Engineer: The target is a WXG100 family type VII secretion target from Actinomycetes.

Target sequence: MAEIQVDYGQINTVASRLTTEGGEIKTTLIRLQGQVSELLTSSGGLWLQQSSPVMSAQYTEFNASLSSAIDNIGKFAESFNLIMQNLQSMDSELSKPPPPRPTPERARR

Starting binder: NSLASAASAQRARARSSISRLARGLSETESAIESLIEEAEEEENEEAKEKLRSILEEMRRAVRRLIDLVAEMFSAV

Analyst: All structures and binding changes here come from a model's predictions, not from measurements.

Engineer: What does A75L do? This helix 2 alanine only grazes the target's Q10 and I11.

Analyst: Predicted binding is unchanged, so the starting design stays. Leucine packs against both residues and the target's V14, but that apparently isn't enough.

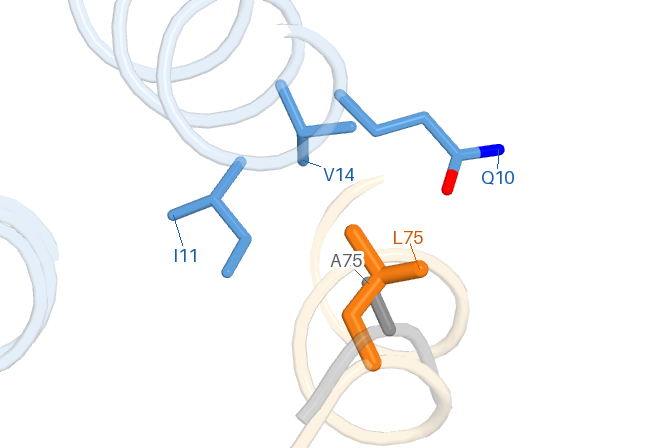
A75L beside the target's Q10, I11 and V14, with the old side chain gray, the new one orange and target residues blue. These views use one predicted model apiece and draw its polar contacts as dashes; some don't hold up in repeat predictions, and the text doesn't count them.

Engineer: And Q10I+A75L? The binder's Q10, in helix 1, rests on the target's F76.

Analyst: A predicted gain makes this the running best. Isoleucine packs on the target's F80 and I83, while L75 sits as before. Since A75L alone is neutral, Q10I probably makes the difference, bringing hydrocarbon to a nonpolar patch.

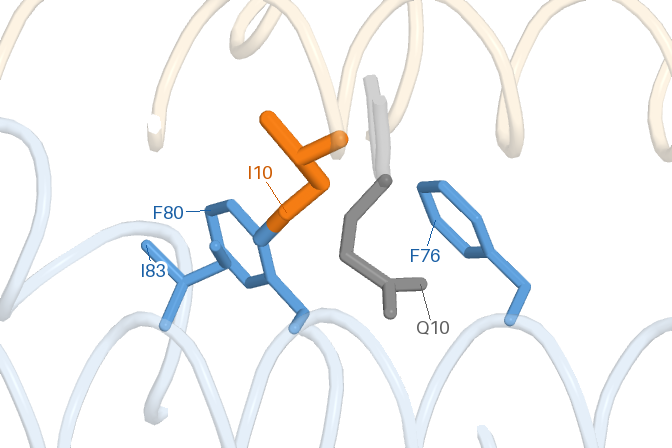
Q10I with the target's F76, F80 and I83, the old binder overlaid on the new pose.

Engineer: What about L3H+A6V+I10F? L3 contacts the target's I4 and L87, A6 brushes its I83, and I10 meets its F80 and I83.

Analyst: The prediction holds level, and none is kept. Histidine hydrogen-bonds to the target's Y8 and D91, valine reaches its L87 and M90, and phenylalanine keeps isoleucine's partners. The new bonds may merely offset lost leucine packing.

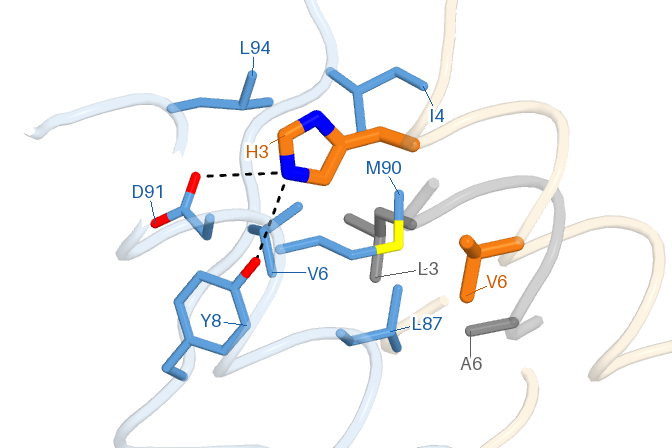
L3H and A6V among target residues including Y8, L87, M90 and D91.

Engineer: How does A61S+V69L fare? In helix 2, A61 skims the target's I25 and L29, and V69 has no consistent partner.

Analyst: There is no predicted change, so neither stays. Serine, still small, remains in light contact. Leucine finds the target's L18 and F76, but the binder's L3 loses the target's L87, perhaps cancelling any benefit.

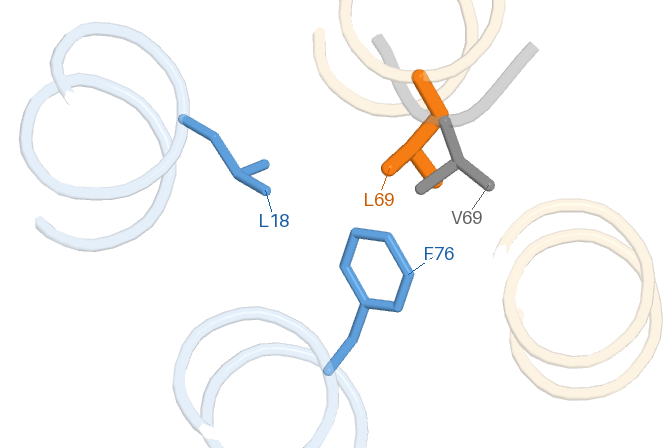
V69L with the target's L18 and F76.

Engineer: And S17H+G24V in helix 1? S17 lightly touches the target's N72 and F76, while G24 makes no lasting contact.

Analyst: Predicted binding is about the same, and the running best stands. Histidine packs on the target's N72, I73 and F76, and valine on its S65 and L66. The contacts don't explain why this brings no benefit.

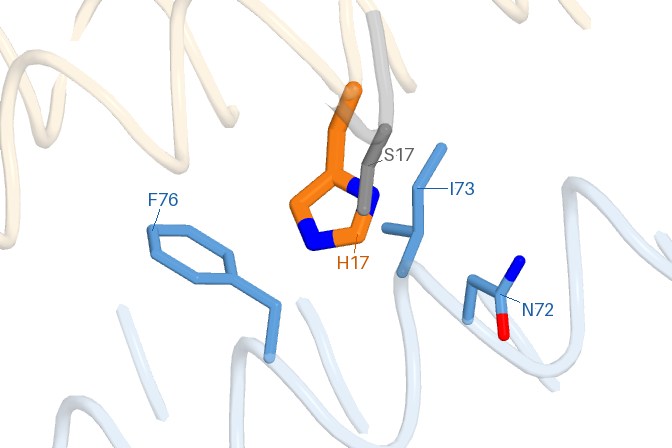
S17H with the target's N72, I73 and F76.

Engineer: What happens with A14V? The alanine lies against the target's F76.

Analyst: It gives a predicted loss and is dropped. Valine meets the same ring and gains no partner. Its branched side chain may crowd the spot, and it also favors helices less than alanine.

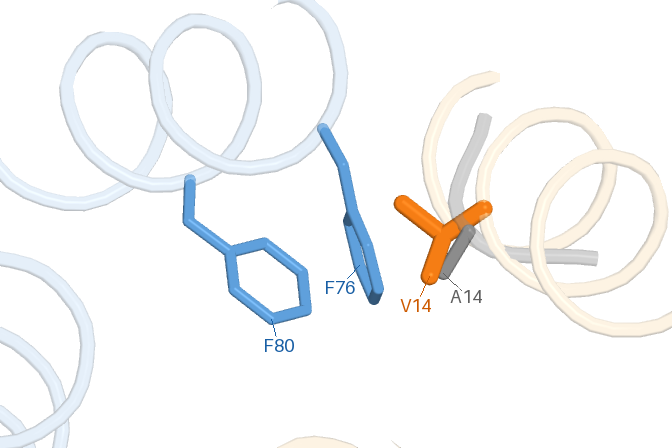
A14V with the target's F76 and F80.

Engineer: What about I10A+L21F+L68F? On the target, I10 contacts F80 and I83, L21 contacts A69, and L68 contacts R17, L18 and E21.

Analyst: These are discarded after a predicted loss. Alanine gives up the target's F80, the ring at 21 moves to its N72 and I73, and the ring at 68 loses its L18. Poorer hydrophobic packing is plausible, but no single mutation can be blamed.

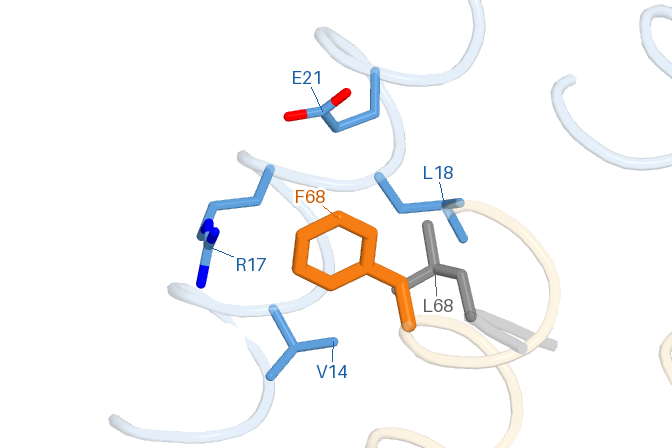
L68F with the target's V14, R17, L18 and E21.

Engineer: And I10L+E57P+V76A? I10 has those same partners, E57 salt-bridges to the target's R31 and touches its L32, and the terminal V76 has no stable contact.

Analyst: The model predicts a loss, so all are rejected. Leucine misses the target's F80, and alanine remains unengaged. Proline keeps the L32 contact but removes the salt bridge and probably strains helix 2.

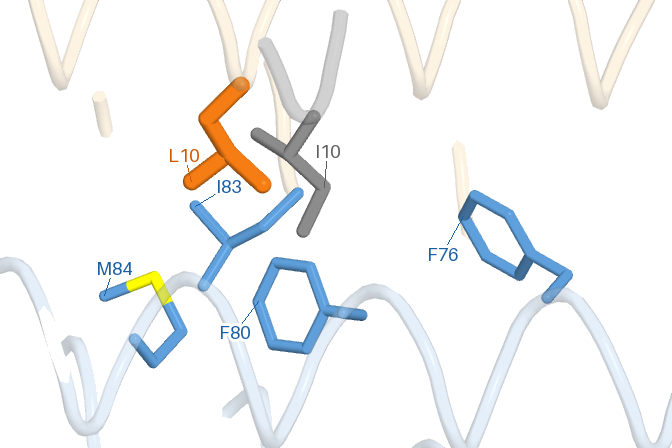
I10L with the target's F76, F80, I83 and M84.

Engineer: How about I10V+A14S, at the positions facing the target's F80 and I83, and its F76, respectively?

Analyst: Neither a gain nor a loss is predicted, and neither is kept. Valine touches the target's S79 and I83, so losing F80 isn't always costly. Serine just brushes its F76, suggesting that smallness matters more than hydrophobicity at 14.

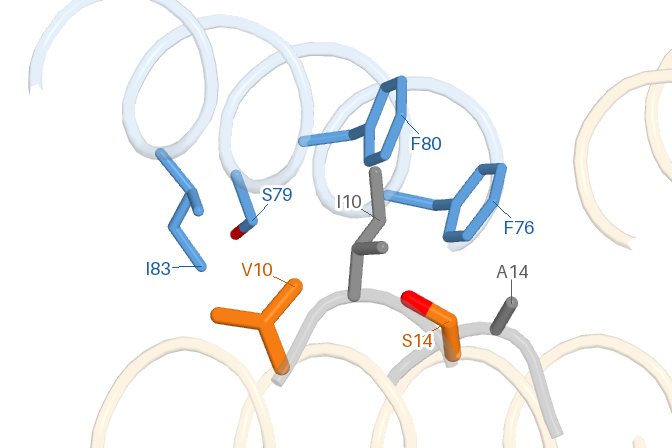
I10V and A14S with the target's F76, S79, F80 and I83.

Engineer: What does S34R+M58H do? S34 grazes the target's M55, and M58 packs against its F62.

Analyst: It is a predicted tie, leaving the running best in place. Arginine lies on the target's Q58, while histidine only skims its L29 and L32. The binder shifts, and fresh helix 1 contacts may compensate for the missing methionine.

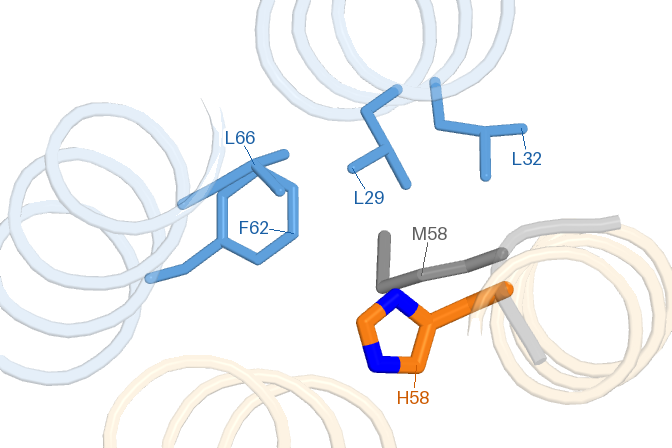
M58H with the target's L29, L32, F62 and L66.

Engineer: And I10V+L75A? I10 sits on the target's F80 and I83, and L75 on its Q10, I11 and V14.

Analyst: Predicted binding holds steady, and the running best remains. Valine retains the target's F80, and alanine its Q10. As with A75L alone, bulk at 75 seems to matter little.

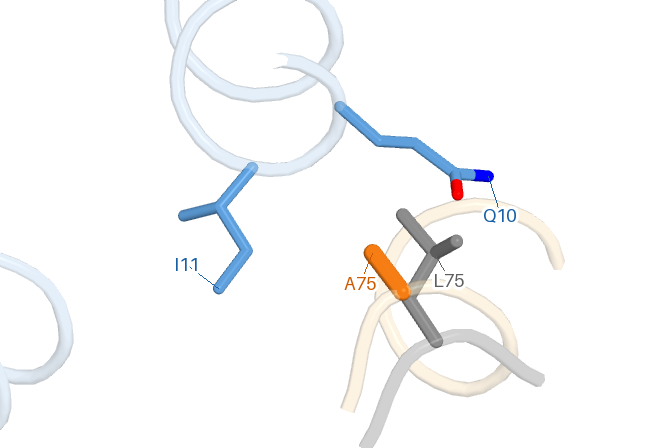
L75A with the target's Q10 and I11, the old binder overlaid on the new pose.

Engineer: What about L3R+E27N+L65E? L3 contacts the target's I4 and L87, E27 has no regular partner, and L65 meets the target's I25 and I73.

Analyst: Together they bring a predicted gain and become the running best. Arginine forms a salt bridge with the target's D91, asparagine brushes its S65, and glutamate keeps leucine's partners. The charge pair is a plausible cause, though nothing isolates it.

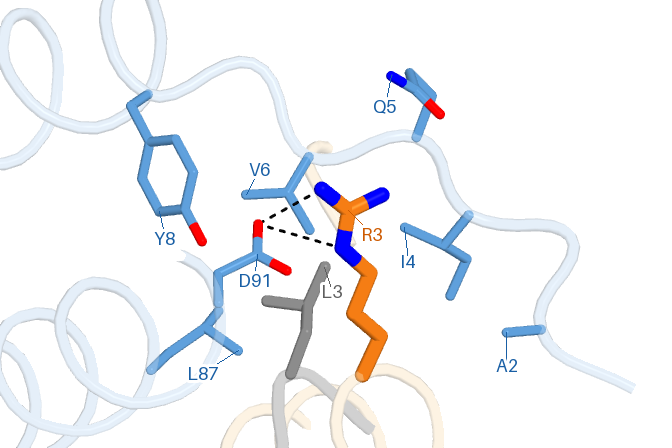
L3R among target residues including I4, Y8, L87 and D91.

Engineer: And A4P+A31P+N44D? A4 has no steady partner, A31 touches the target's F62, and the loop residue N44 hydrogen-bonds to the target's G45 backbone.

Analyst: The prediction hardly moves, so none carries forward. P4 stays unengaged, P31 packs on the target's Q58, Y59 and F62, and aspartate loses the hydrogen bond. Added and lost contacts may balance.

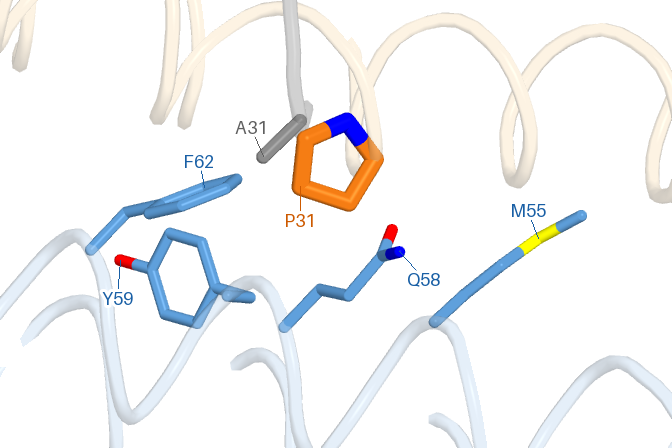
A31P with the target's M55, Q58, Y59 and F62.

Engineer: How does T28L fare? This helix 1 threonine rests on the target's F62.

Analyst: It becomes the running best, with a predicted gain. The binder shifts, and leucine packs on the target's S65, L66 and A69. A longer, nonpolar, helix-favoring side chain probably suits this largely hydrophobic stretch.

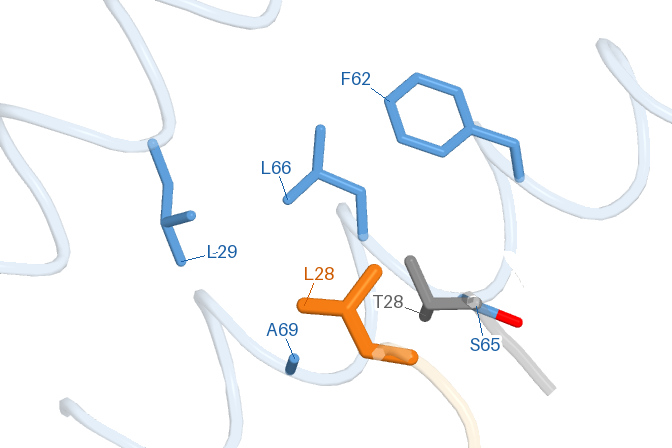
T28L with target residues including F62, S65, L66 and A69, the old binder overlaid on the new pose.

Engineer: And A9R+R20I? Neither helix 1 residue consistently touches the target.

Analyst: Both are kept, for a predicted gain. R9 has no steady partner and I20 only grazes the target's A69, so direct contacts don't explain it. The effect may be indirect: the pose shifts, bringing the binder's I10, S17 and N27 onto the target's F80, I73 and F62, respectively.

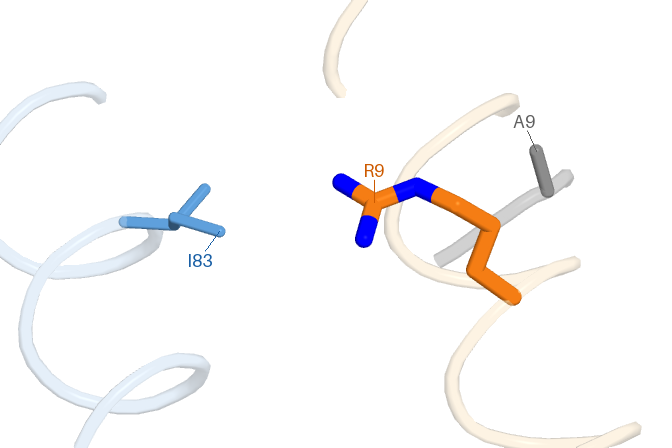
A9R and the target's I83, the old binder overlaid on the new pose.

Engineer: What about A61I+E65N? A61 skims the target's I25, T28 and L29, and E65 contacts its I70.

Analyst: A large predicted loss rules them out. Both new residues pack on the target's I25, and isoleucine also on its T28. The binder shifts and helix 1 loses the target's Y59, F62 and I73. Bulk at 61 may wedge the helices apart, though E65N could contribute.

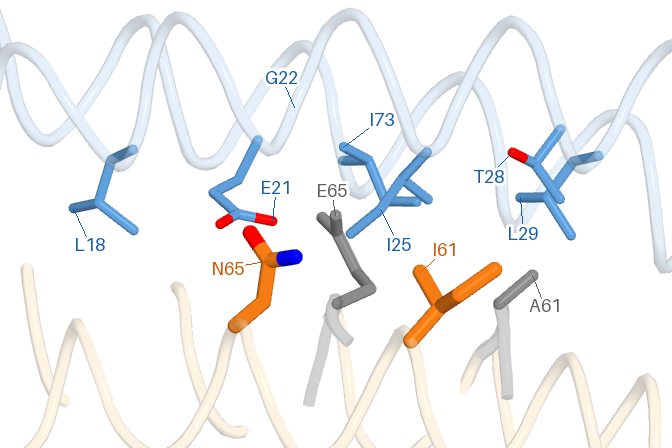
E65N and A61I among target residues including I25, T28, L29 and I73.

Engineer: And R3K+L28F+E65M? R3 pairs with the target's D91, L28 lies on its Y59 and F62, and E65 on its I70.

Analyst: The predicted loss is large, and all are dropped. Lysine preserves the salt bridge, phenylalanine keeps only the target's F62, and methionine packs on its L18, G22, I25 and I73. Helix 1 sheds the same contacts as with A61I+E65N. Both variants replace E65, which may matter, but neither does so alone.

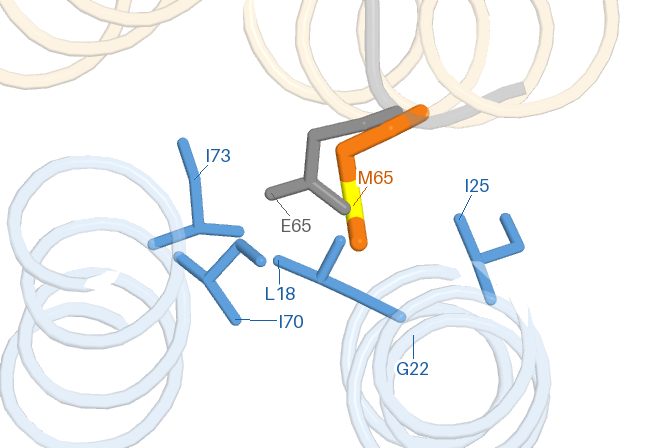
E65M with the target's L18, G22, I25, I70 and I73.

Engineer: How about I10F+K50V? I10 touches the target's F80, while K50 hydrogen-bonds to its Q35 and packs on Q35 and L39.

Analyst: This pair yields a predicted gain and a new running best. Phenylalanine contacts the target's F76 and F80, and valine keeps only its L39. Aromatic packing may help, but I10F also appears in an earlier neutral variant, so K50V or the changed pose may matter too.

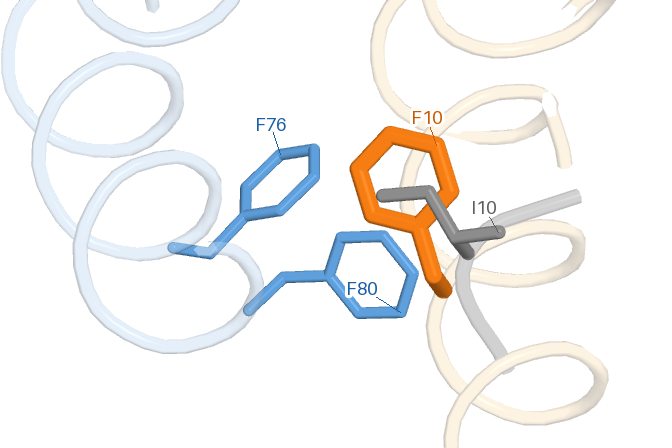
I10F with the target's F76 and F80.

Engineer: And A61H? The alanine lightly touches the target's I25, T28 and L29.

Analyst: It is rejected with a large predicted loss. The model cannot place this variant reliably, so its contacts are unknown. With serine tolerated and the isoleucine variant also faring badly, position 61 probably has room only for small residues.

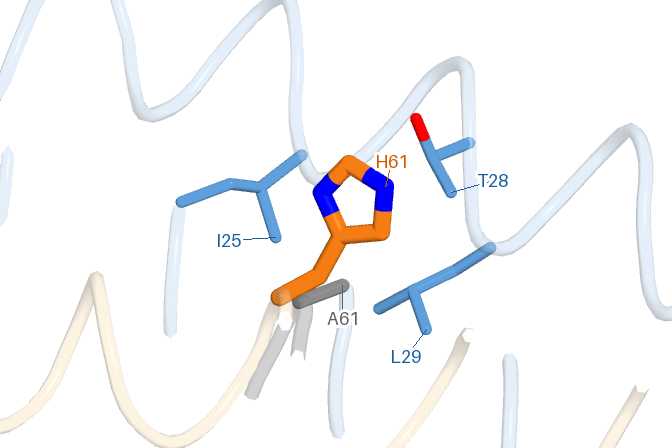
A61H with the target's I25, T28 and L29, the variant overlaid on the earlier design's pose.

Engineer: Which design is best overall?

Analyst: The one carrying L3R+A9R+Q10F+R20I+E27N+T28L+K50V+L65E+A75L. It shows a large predicted gain over the start, with a confidently modelled interface.

Its sequence: NSRASAASRFRARARSSISILARGLSNLESAIESLIEEAEEEENEEAKEVLRSILEEMRRAVRREIDLVAEMFSLV

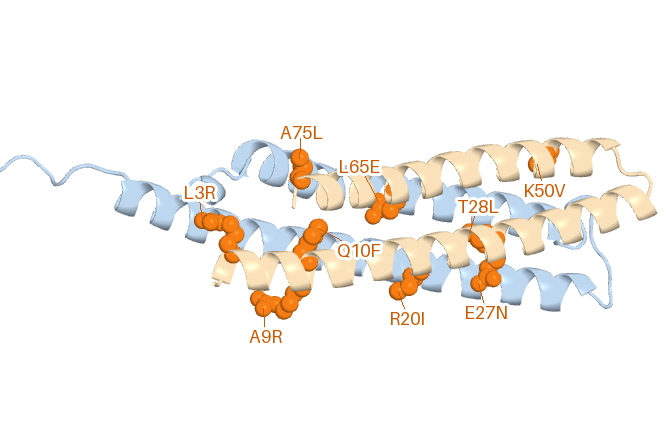
The final complex, target pale blue and binder pale orange, with side chains that differ from the start as orange spheres.

Engineer: So what does this target want from a binder?

Analyst: The predictions favor two helices laying nonpolar side chains along its hydrophobic face. On helix 1, that means isoleucine or phenylalanine at 10 for the target's F80 region, and leucine at 28 near its Y59 and F62. The binder's L21, I32 and L35 extend that strip, while its L51, I54, L68 and M72 line helix 2, though none of these is tested alone.

Complementary charges flank this core: the binder's R3, E57, R64 and E71 pair with the target's D91, R31, E21 and R17, respectively. Glutamate at 65 is worth retaining, on indirect evidence.

The predictions favor keeping binder positions 14 and, especially, 61 small, and disfavor the variants with proline at 57 or phenylalanine at 21, 28 or 68, although those carry other mutations too. Extra contacts alone, as at 75, often leave predicted binding unchanged.